Mutational analysis of a minibinder against a DUF4878 domain-containing protein

The target is a DUF4878 domain-containing protein from Solirubrobacterales, possibly a single domain of it, with this sequence: MTVRTRRLAALLAALSAFAAGCGGESDTDLVRDTVRSYGEASAKKDYQRICDDLVAKELLRSVEAVGLPCELAFKRGLQEVKNPRVEVGEVTVNKSKALVQVRSSAEGQPDSQDTLELTLEGGEWRISSLAKAQPQPPQPAAP

The binding site combines a helical surface with neighbouring strands and loops. The starting design is a 64-residue, three-helix minibinder: MKEEKEEKIFKKFFKKMKKFFNKKYGFNFPPDIDDKEFLKILAKHFGPTLYFLKLLQEFKKLLK

Backbone model:
């Protein structure tokens, strides 16, 4: 009794075709997702998401302490921005802090390149500051 | 109504921030500049989607 075993050329293509996106995300990916979500929430005017999920509580505490609800503050602060967009560039993570290069844009505004700082709060990455908000030459004030 | 109280708080908040940005960054905002114009100038200077984070960051420092 012969067993006819098809001996295909067993080319062991040991491809680690290990698609990312199934296991845990890296800190870099999580940080990138947070910043992208900020851009999306800004575009959708989803200030609840910005306040609840995307911005560090430590940053928000000061505005809330003087009686300004976070959502209302962001609504007032961003209401004139049209079609905001954030594009994420280089991400650097060091322990519980991250630096993210971003390109931001909106209708009727020039593009800007900036560095965001994120911090890990309670296991979640949140935007904590504009790390390279450097002095610019004085600009003409509106009259 | 609660919105009137919040509007007064916003007016005080933006007035304080205009003065602070003049002092720290050398802007020349008149104290009665419209809040929307103030914010538009910040958007041009600090980025159109991130400028409000900058404003909150500076406000946090101011309260220390």
């Amino acid at each position: 009794m012969t067993v006819r075993t098809r001996r295909l050329a067993a080319l062991l293509a040991a491809l680690s075709a290990f698609a990312a996106g199934c296991g845990g995300e890296s800190d870099t990916d999580l940080v990138r997702d947070t910043v992208r979500s900020y851009g999306e929430a800004s575009a959708k005017k989803d200030y609840q998401r910005i306040c609840d999920d995307l911005v560090a509580k430590e940053l928000l505490r000061s505005v809330e302490a003087v009686g300004l609800p976070c959502e209302l503050a962001f609504k007032r602060g961003l209401q004139e921005v049209k079609n905001p967009r954030v594009e994420v560039g280089e991400v650097t993570v060091n322990k519980s802090k991250a630096l993210v290069q971003v390109r931001s844009s909106a209708e009727g505004q020039p593009d800007s390149q900036d560095t965001l700082e994120l911090t890990l709060e309670g296991g979640e990455w949140r935007i904590s500051s504009l790390a390279k908000a450097q002095p610019q030459p004085p600009q003409p004030a509106a009259p | 109504m609660k919105e009137e109280k919040e509007e007064k708080i916003f007016k005080k908040f933006f007035k304080k921030m205009k003065k602070f940005f003049n002092k720290k960054y050398g802007f020349n905002f008149p104290p009665d500049i419209d809040d929307k114009e103030f914010l538009k100038i910040l958007a041009k200077h600090f980025g159109p989607t991130l400028y409000f984070l900058k404003l909150l960051q500076e406000f946090k420092k101011l309260l220390k």

The binder's first helix lies against target Leu68, Leu72 and Arg76, and its second passes target Gly77 and Glu80. The following loop meets target Tyr38 and the strands, while the third helix covers target Leu59, Val63 and Phe74. All structures and effects described here are computed, and none comes from a binding measurement. Each mutant is made from, and compared with, the best design so far, called the template. Mutations always refer to the binder.

Glu6Asp/Lys44Asp/His45Lys is a poorer predicted binder than the starting design. Asp6 still touches target Leu72, and Asp44 rests against target Pro110, but Lys45 loses the histidine's hydrogen bond to the backbone of target Gln136. The effects of the three mutations cannot be separated.

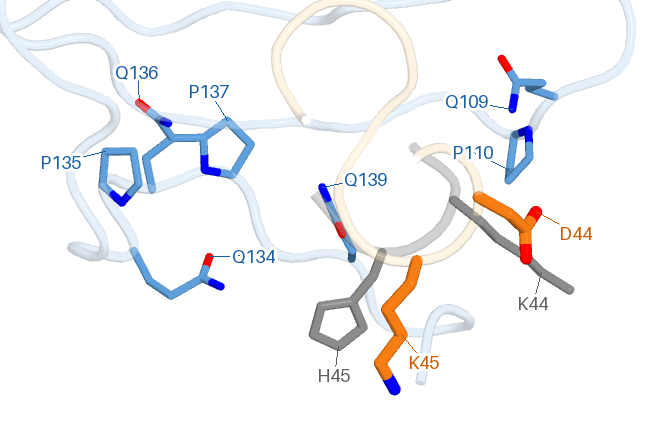
His45Lys and Lys44Asp near target Gln109, Pro110 and Gln136, with old side chains in gray, new ones in orange and target residues in blue. Dashes in these pictures mark polar contacts in a single prediction; the text counts only contacts that most of the models share.

Gly26Ile/Leu53Gly/Leu56Val is predicted to diminish binding greatly, and the binder can no longer be placed reliably. In the template, Leu53 contacts target Tyr38, Val55 and Phe74, and Leu56 contacts target Leu59, Val63 and Phe74. Removing one side chain and shortening the other probably hollows out this hydrophobic contact, although replacing the loop glycine could also disturb the fold.

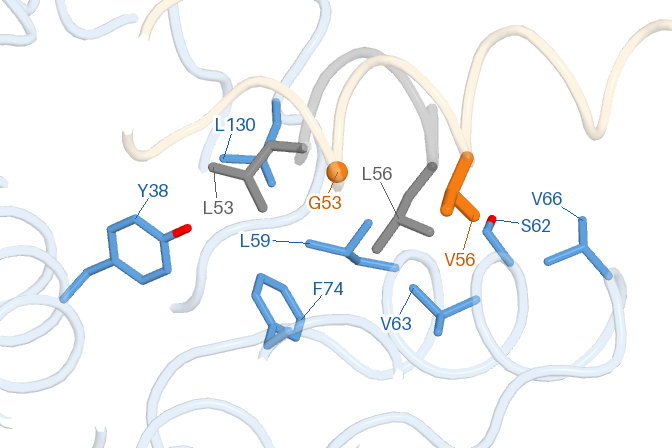
Leu56Val and Leu53Gly with target Tyr38, Leu59, Val63 and Phe74.

Phe10Tyr/Lys36His is a far poorer predicted binder, with no dependable model of the complex. The original Phe10 sits among target Leu68, Leu72, Ala73 and Arg76, where an added hydroxyl may be costly to bury. The original Lys36 forms a salt bridge with target Glu80, which a mostly uncharged histidine is unlikely to keep.

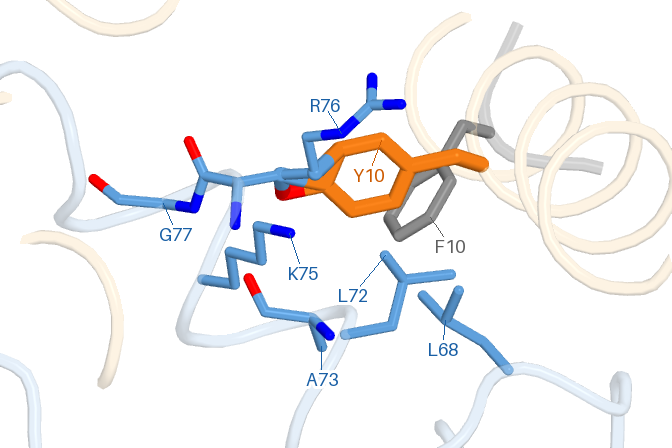
Phe10Tyr among target Leu68, Leu72, Ala73 and Arg76.

Asn28His/Pro30Lys/Lys36Gly leaves predicted binding about unchanged, and the template is retained. The two loop positions have little contact with the target before or after. Gly36 gives up the salt bridge to target Glu80, which suggests that this pairing is dispensable and that Phe10Tyr is the likelier problem in the preceding mutant.

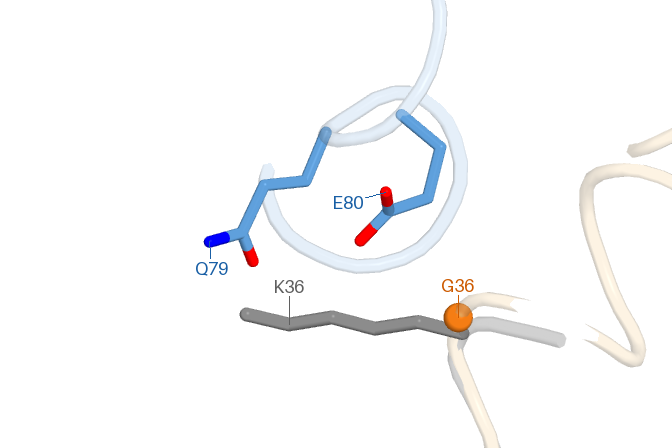
Lys36Gly beside target Gln79 and Glu80.

The pair Phe14Glu/Phe59Leu is predicted to diminish binding sharply. Phe14 lies against target Arg76, whereas Glu14 makes no lasting contact despite its complementary charge. The binder's Phe59 spans target Ser62, Val63 and Val66, but leucine reaches only the last of these. Either or both aromatic rings may supply surface that the replacements cannot.

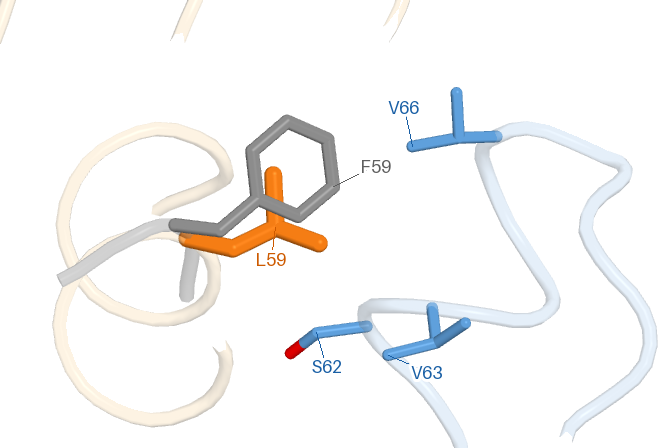
Phe59Leu facing target Ser62, Val63 and Val66.

Phe29Val/Lys36Tyr/Tyr51Thr gives a much poorer predicted binder. Tyr51 hydrogen-bonds to the backbone of target Gly77 and touches target Leu78 and Val81, and the short threonine does none of this. Tyr36 meets target Glu80 without a salt bridge. The loss of Tyr51 is a plausible cause, though shrinking Phe29, which is outside the interface, might affect the binder's own packing.

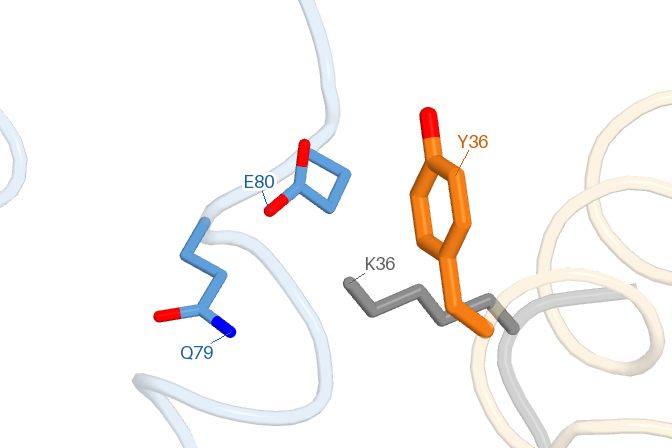
Lys36Tyr next to target Gln79 and Glu80.

Phe10His/Pro48Ala/Leu63Phe is predicted to diminish binding severely, leaving the binder's placement uncertain. Histidine brings polar atoms to position 10, as tyrosine does. Alanine replaces a proline that lies against target Ser104, Ser105, Ala106 and Gln109 and may stiffen the binder's loop, while phenylalanine adds bulk where leucine touches target Ser62. Any of the three could contribute.

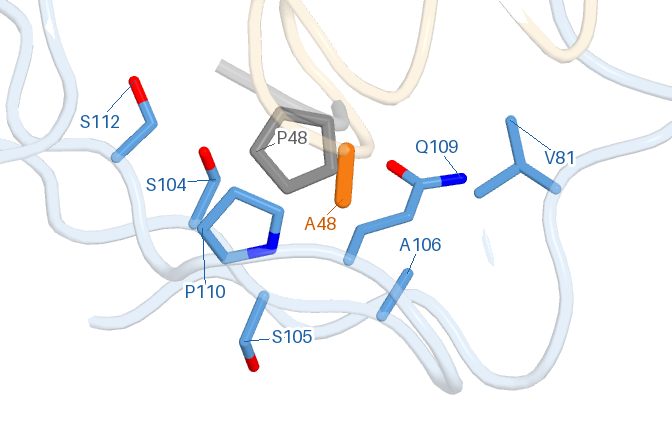
Pro48Ala beside target Ser104, Ser105, Ala106 and Gln109.

Thr49Leu/Leu63Met is a better predicted binder and becomes the template. Leu49 keeps the backbone hydrogen bond to target Tyr38 and the contact with target Pro84, while Met63 touches target Ser62 as the leucine does. Nearby, binder Leu53 exchanges target Val55 for Ile127. A larger nonpolar side chain may suit position 49, but the contacts do not clearly explain the gain.

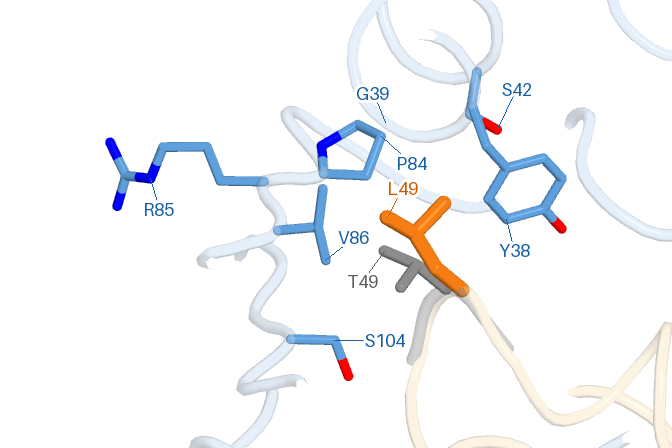
Thr49Leu among target Tyr38, Pro84, Val86 and Ser104.

Lys36Leu/Leu39Glu is a far poorer predicted binder than this new template. Leu36 loses the salt bridge to target Glu80, and Glu39 trades the leucine's contact with target Gly77 for a salt bridge to target Arg76. Since glycine appears tolerated at position 36, the likelier cost is placing a charge where a nonpolar side chain covers the target helix.

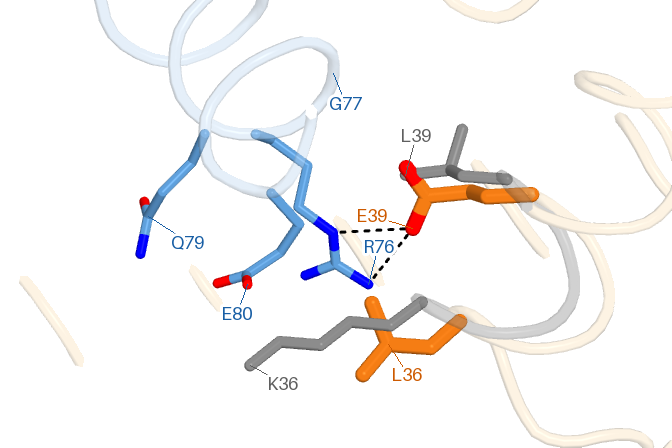
Leu39Glu and Lys36Leu facing target Arg76, Gly77 and Glu80.

Lys40Arg/Leu50Thr/Leu53Ile is predicted to boost binding, and all three mutations enter the template. Thr50 retains the leucine's contacts with target Asp114, Leu116 and Leu130 and adds a hydrogen bond to the aspartate. Ile53 keeps target Tyr38, Phe74 and Ile127 and also reaches Leu59 and Ser129. Arg40, like the lysine, only grazes target Gln109. The new hydrogen bond and broader packing are both plausible sources of the gain.

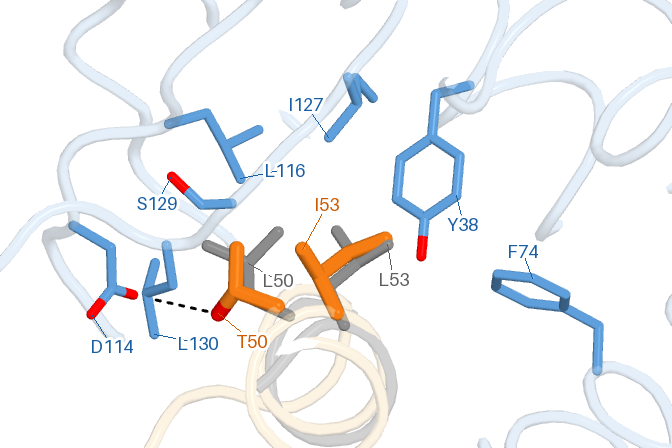
Leu53Ile and Leu50Thr with target Tyr38, Phe74, Asp114, Leu116 and Ile127.

Glu7Asp/Arg40Lys/Phe52Val yields a poorer predicted binder. Asp7 preserves the salt bridge to target Arg76, and position 40 loses only a marginal contact. Val52 stays against target Phe74 and Gly77 and touches Leu78, but no longer reaches Ala73. The smaller side chain may cover this helical surface less well than the ring.

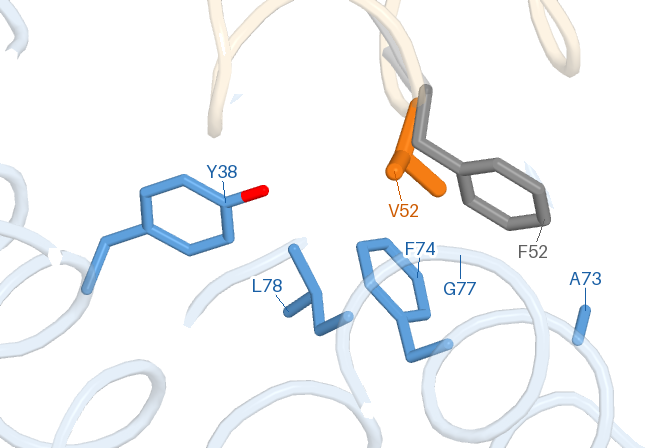
Phe52Val against target Ala73, Phe74, Gly77 and Leu78.

Together, Phe13Tyr/Phe59Ala are predicted to diminish binding. The ring at position 13 shifts from target Leu68 to Val66, while Ala59 scarcely reaches the patch of target Ser62, Val63 and Val66 that phenylalanine covers. This again suggests a need for bulk at position 59, although neither replacement there is tested alone.

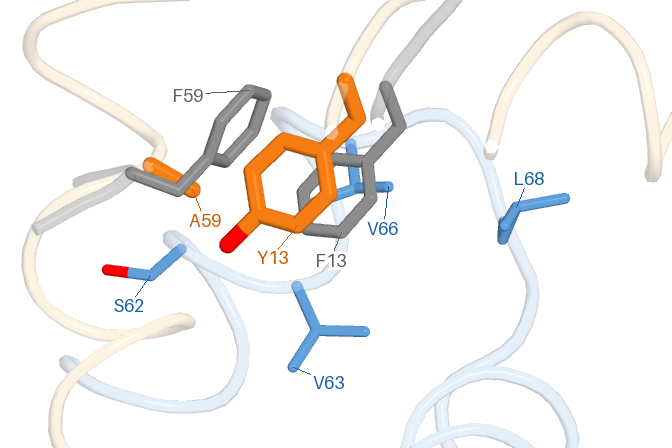
Phe59Ala and Phe13Tyr near target Ser62, Val63, Val66 and Leu68.

Phe10Leu/Lys54Leu is a better predicted binder and is carried forward as the template. Leu10 keeps target Leu68, Leu72 and Arg76 while giving up Ala73, and binder Phe13 gains target Val63. Leu54 contacts target Leu130 as the lysine does, perhaps as a better match for that nonpolar neighbour. Neither mutation can be credited alone, but position 10 appears to need hydrophobicity more than an aromatic ring.

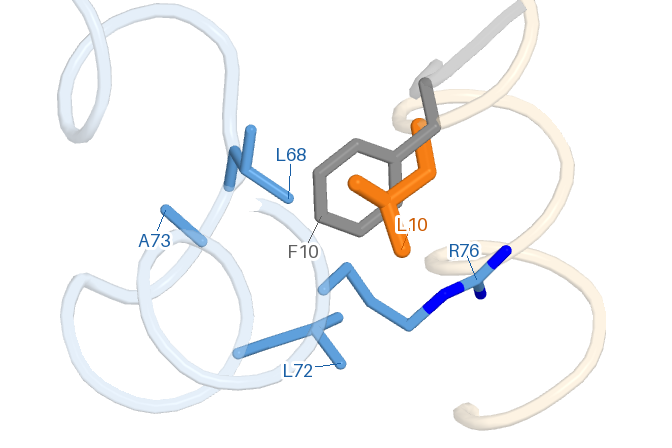
Phe10Leu among target Leu68, Leu72, Ala73 and Arg76.

Leu39Asn/Lys44Asp/Lys60Ala is predicted to diminish binding. Asn39 largely withdraws from target Gly77, and Ala60 loses the salt bridge to target Glu58. Asp44 still touches target Pro110 and hydrogen-bonds to target Gln109, so the losses at positions 39 and 60 offer the readier explanation.

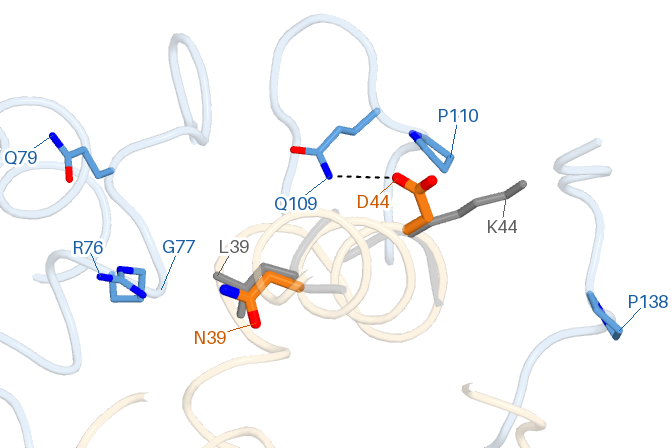
Lys44Asp and Leu39Asn with target Arg76, Gly77, Gln109 and Pro110.

Ile9Leu/Lys44Asp/Lys60Ala is also a poorer predicted binder. Leu9 matches the isoleucine's contacts with target Gly67 and Leu68. Position 44 loses its backbone hydrogen bond to target Gln109, and the salt bridge to target Glu58 is again absent, pointing tentatively to the replaced lysines.

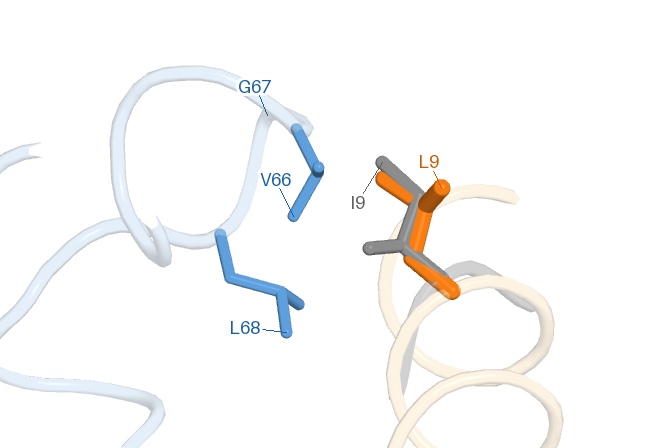
Ile9Leu beside target Val66, Gly67 and Leu68.

The combination Ile9Leu/Leu39Asn is predicted to diminish binding even with both lysines intact. Leu9 again keeps its neighbours, while Asn39 exchanges packing against target Gly77 for a hydrogen bond to the backbone of target Arg76. As with glutamate, a polar contact at position 39 seems not to replace the leucine's packing, though a cost from Ile9Leu cannot be excluded.

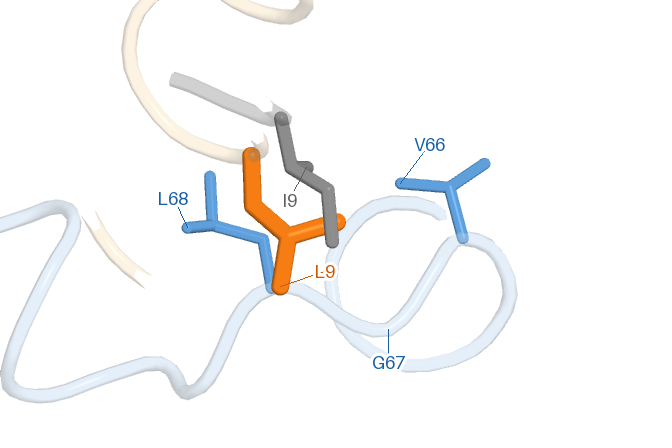
Ile9Leu facing target Val66, Gly67 and Leu68.

Glu6Asp/Lys60Ala makes a poorer predicted binder. The shorter Asp6 keeps target Leu72 but loses Pro69, and Ala60 cannot pair with target Glu58. Every mutant containing Lys60Ala falls behind the template, which supports a role for that salt bridge without isolating it.

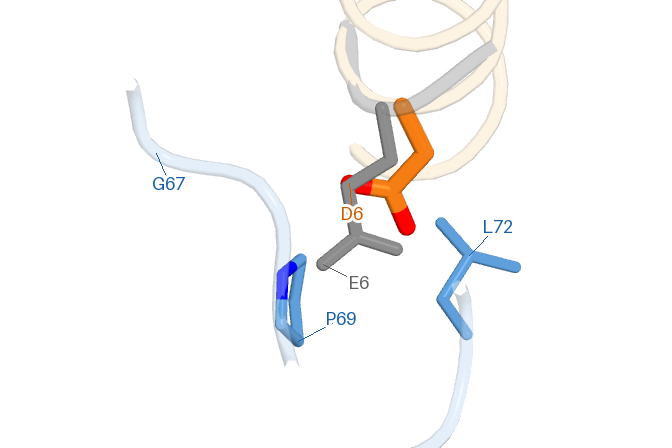
Glu6Asp near target Gly67, Pro69 and Leu72.

Leu49Asp/Ile53Leu is predicted to diminish binding. In this template, Leu49 contacts target Tyr38, Pro84, Val86 and Ser104. Aspartate keeps the backbone hydrogen bond and adds a hydrogen bond to target Ser42, but loses Pro84 and Ser104. Leu53 gives up target Leu59, Phe74 and Ser129. A charge in largely nonpolar surroundings and reduced packing could both contribute.

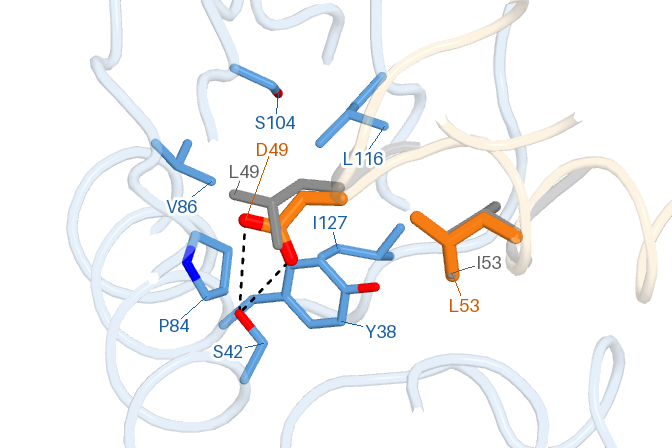
Leu49Asp and Ile53Leu with target Tyr38, Ser42, Pro84, Val86 and Ile127.

The best design overall carries Phe10Leu/Lys40Arg/Thr49Leu/Leu50Thr/Leu53Ile/Lys54Leu/Leu63Met. It is a far better predicted binder than the starting design, and its interface is modelled with confidence. Its sequence is: MKEEKEEKILKKFFKKMKKFFNKKYGFNFPPDIDDKEFLRILAKHFGPLTYFILLLQEFKKLMK

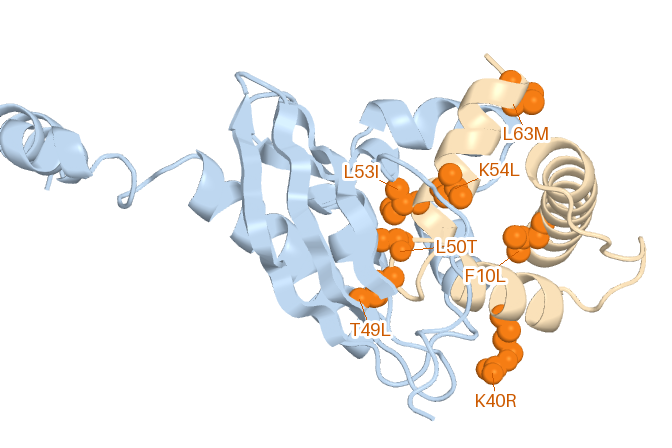
The final complex, with the target in pale blue, the binder in pale orange and side chains that differ from the start as orange spheres.

The predictions favor a broad hydrophobic interface, although individual preferences are inferred from mutations made in groups. On the binder's third helix, they favor aromatic residues at 51 and 52 over the target helix around Gly77, isoleucine at 53 and leucine at 56 against target Phe74, and phenylalanine at 59 over target Val63 and Val66. Leucine suits position 10 near target Leu68 and Leu72, position 39 over target Gly77, position 49 beside target Tyr38 and position 54 against target Leu130. The favored polar partners are Thr50 for target Asp114 and Lys60 for target Glu58, whereas the salt bridge to target Glu80 appears optional. The predictions disfavor shrinking the third helix's nonpolar contact residues, placing polar groups at 10 or 39, and introducing acidic residues at 14 or 49, even where a new hydrogen bond or salt bridge forms.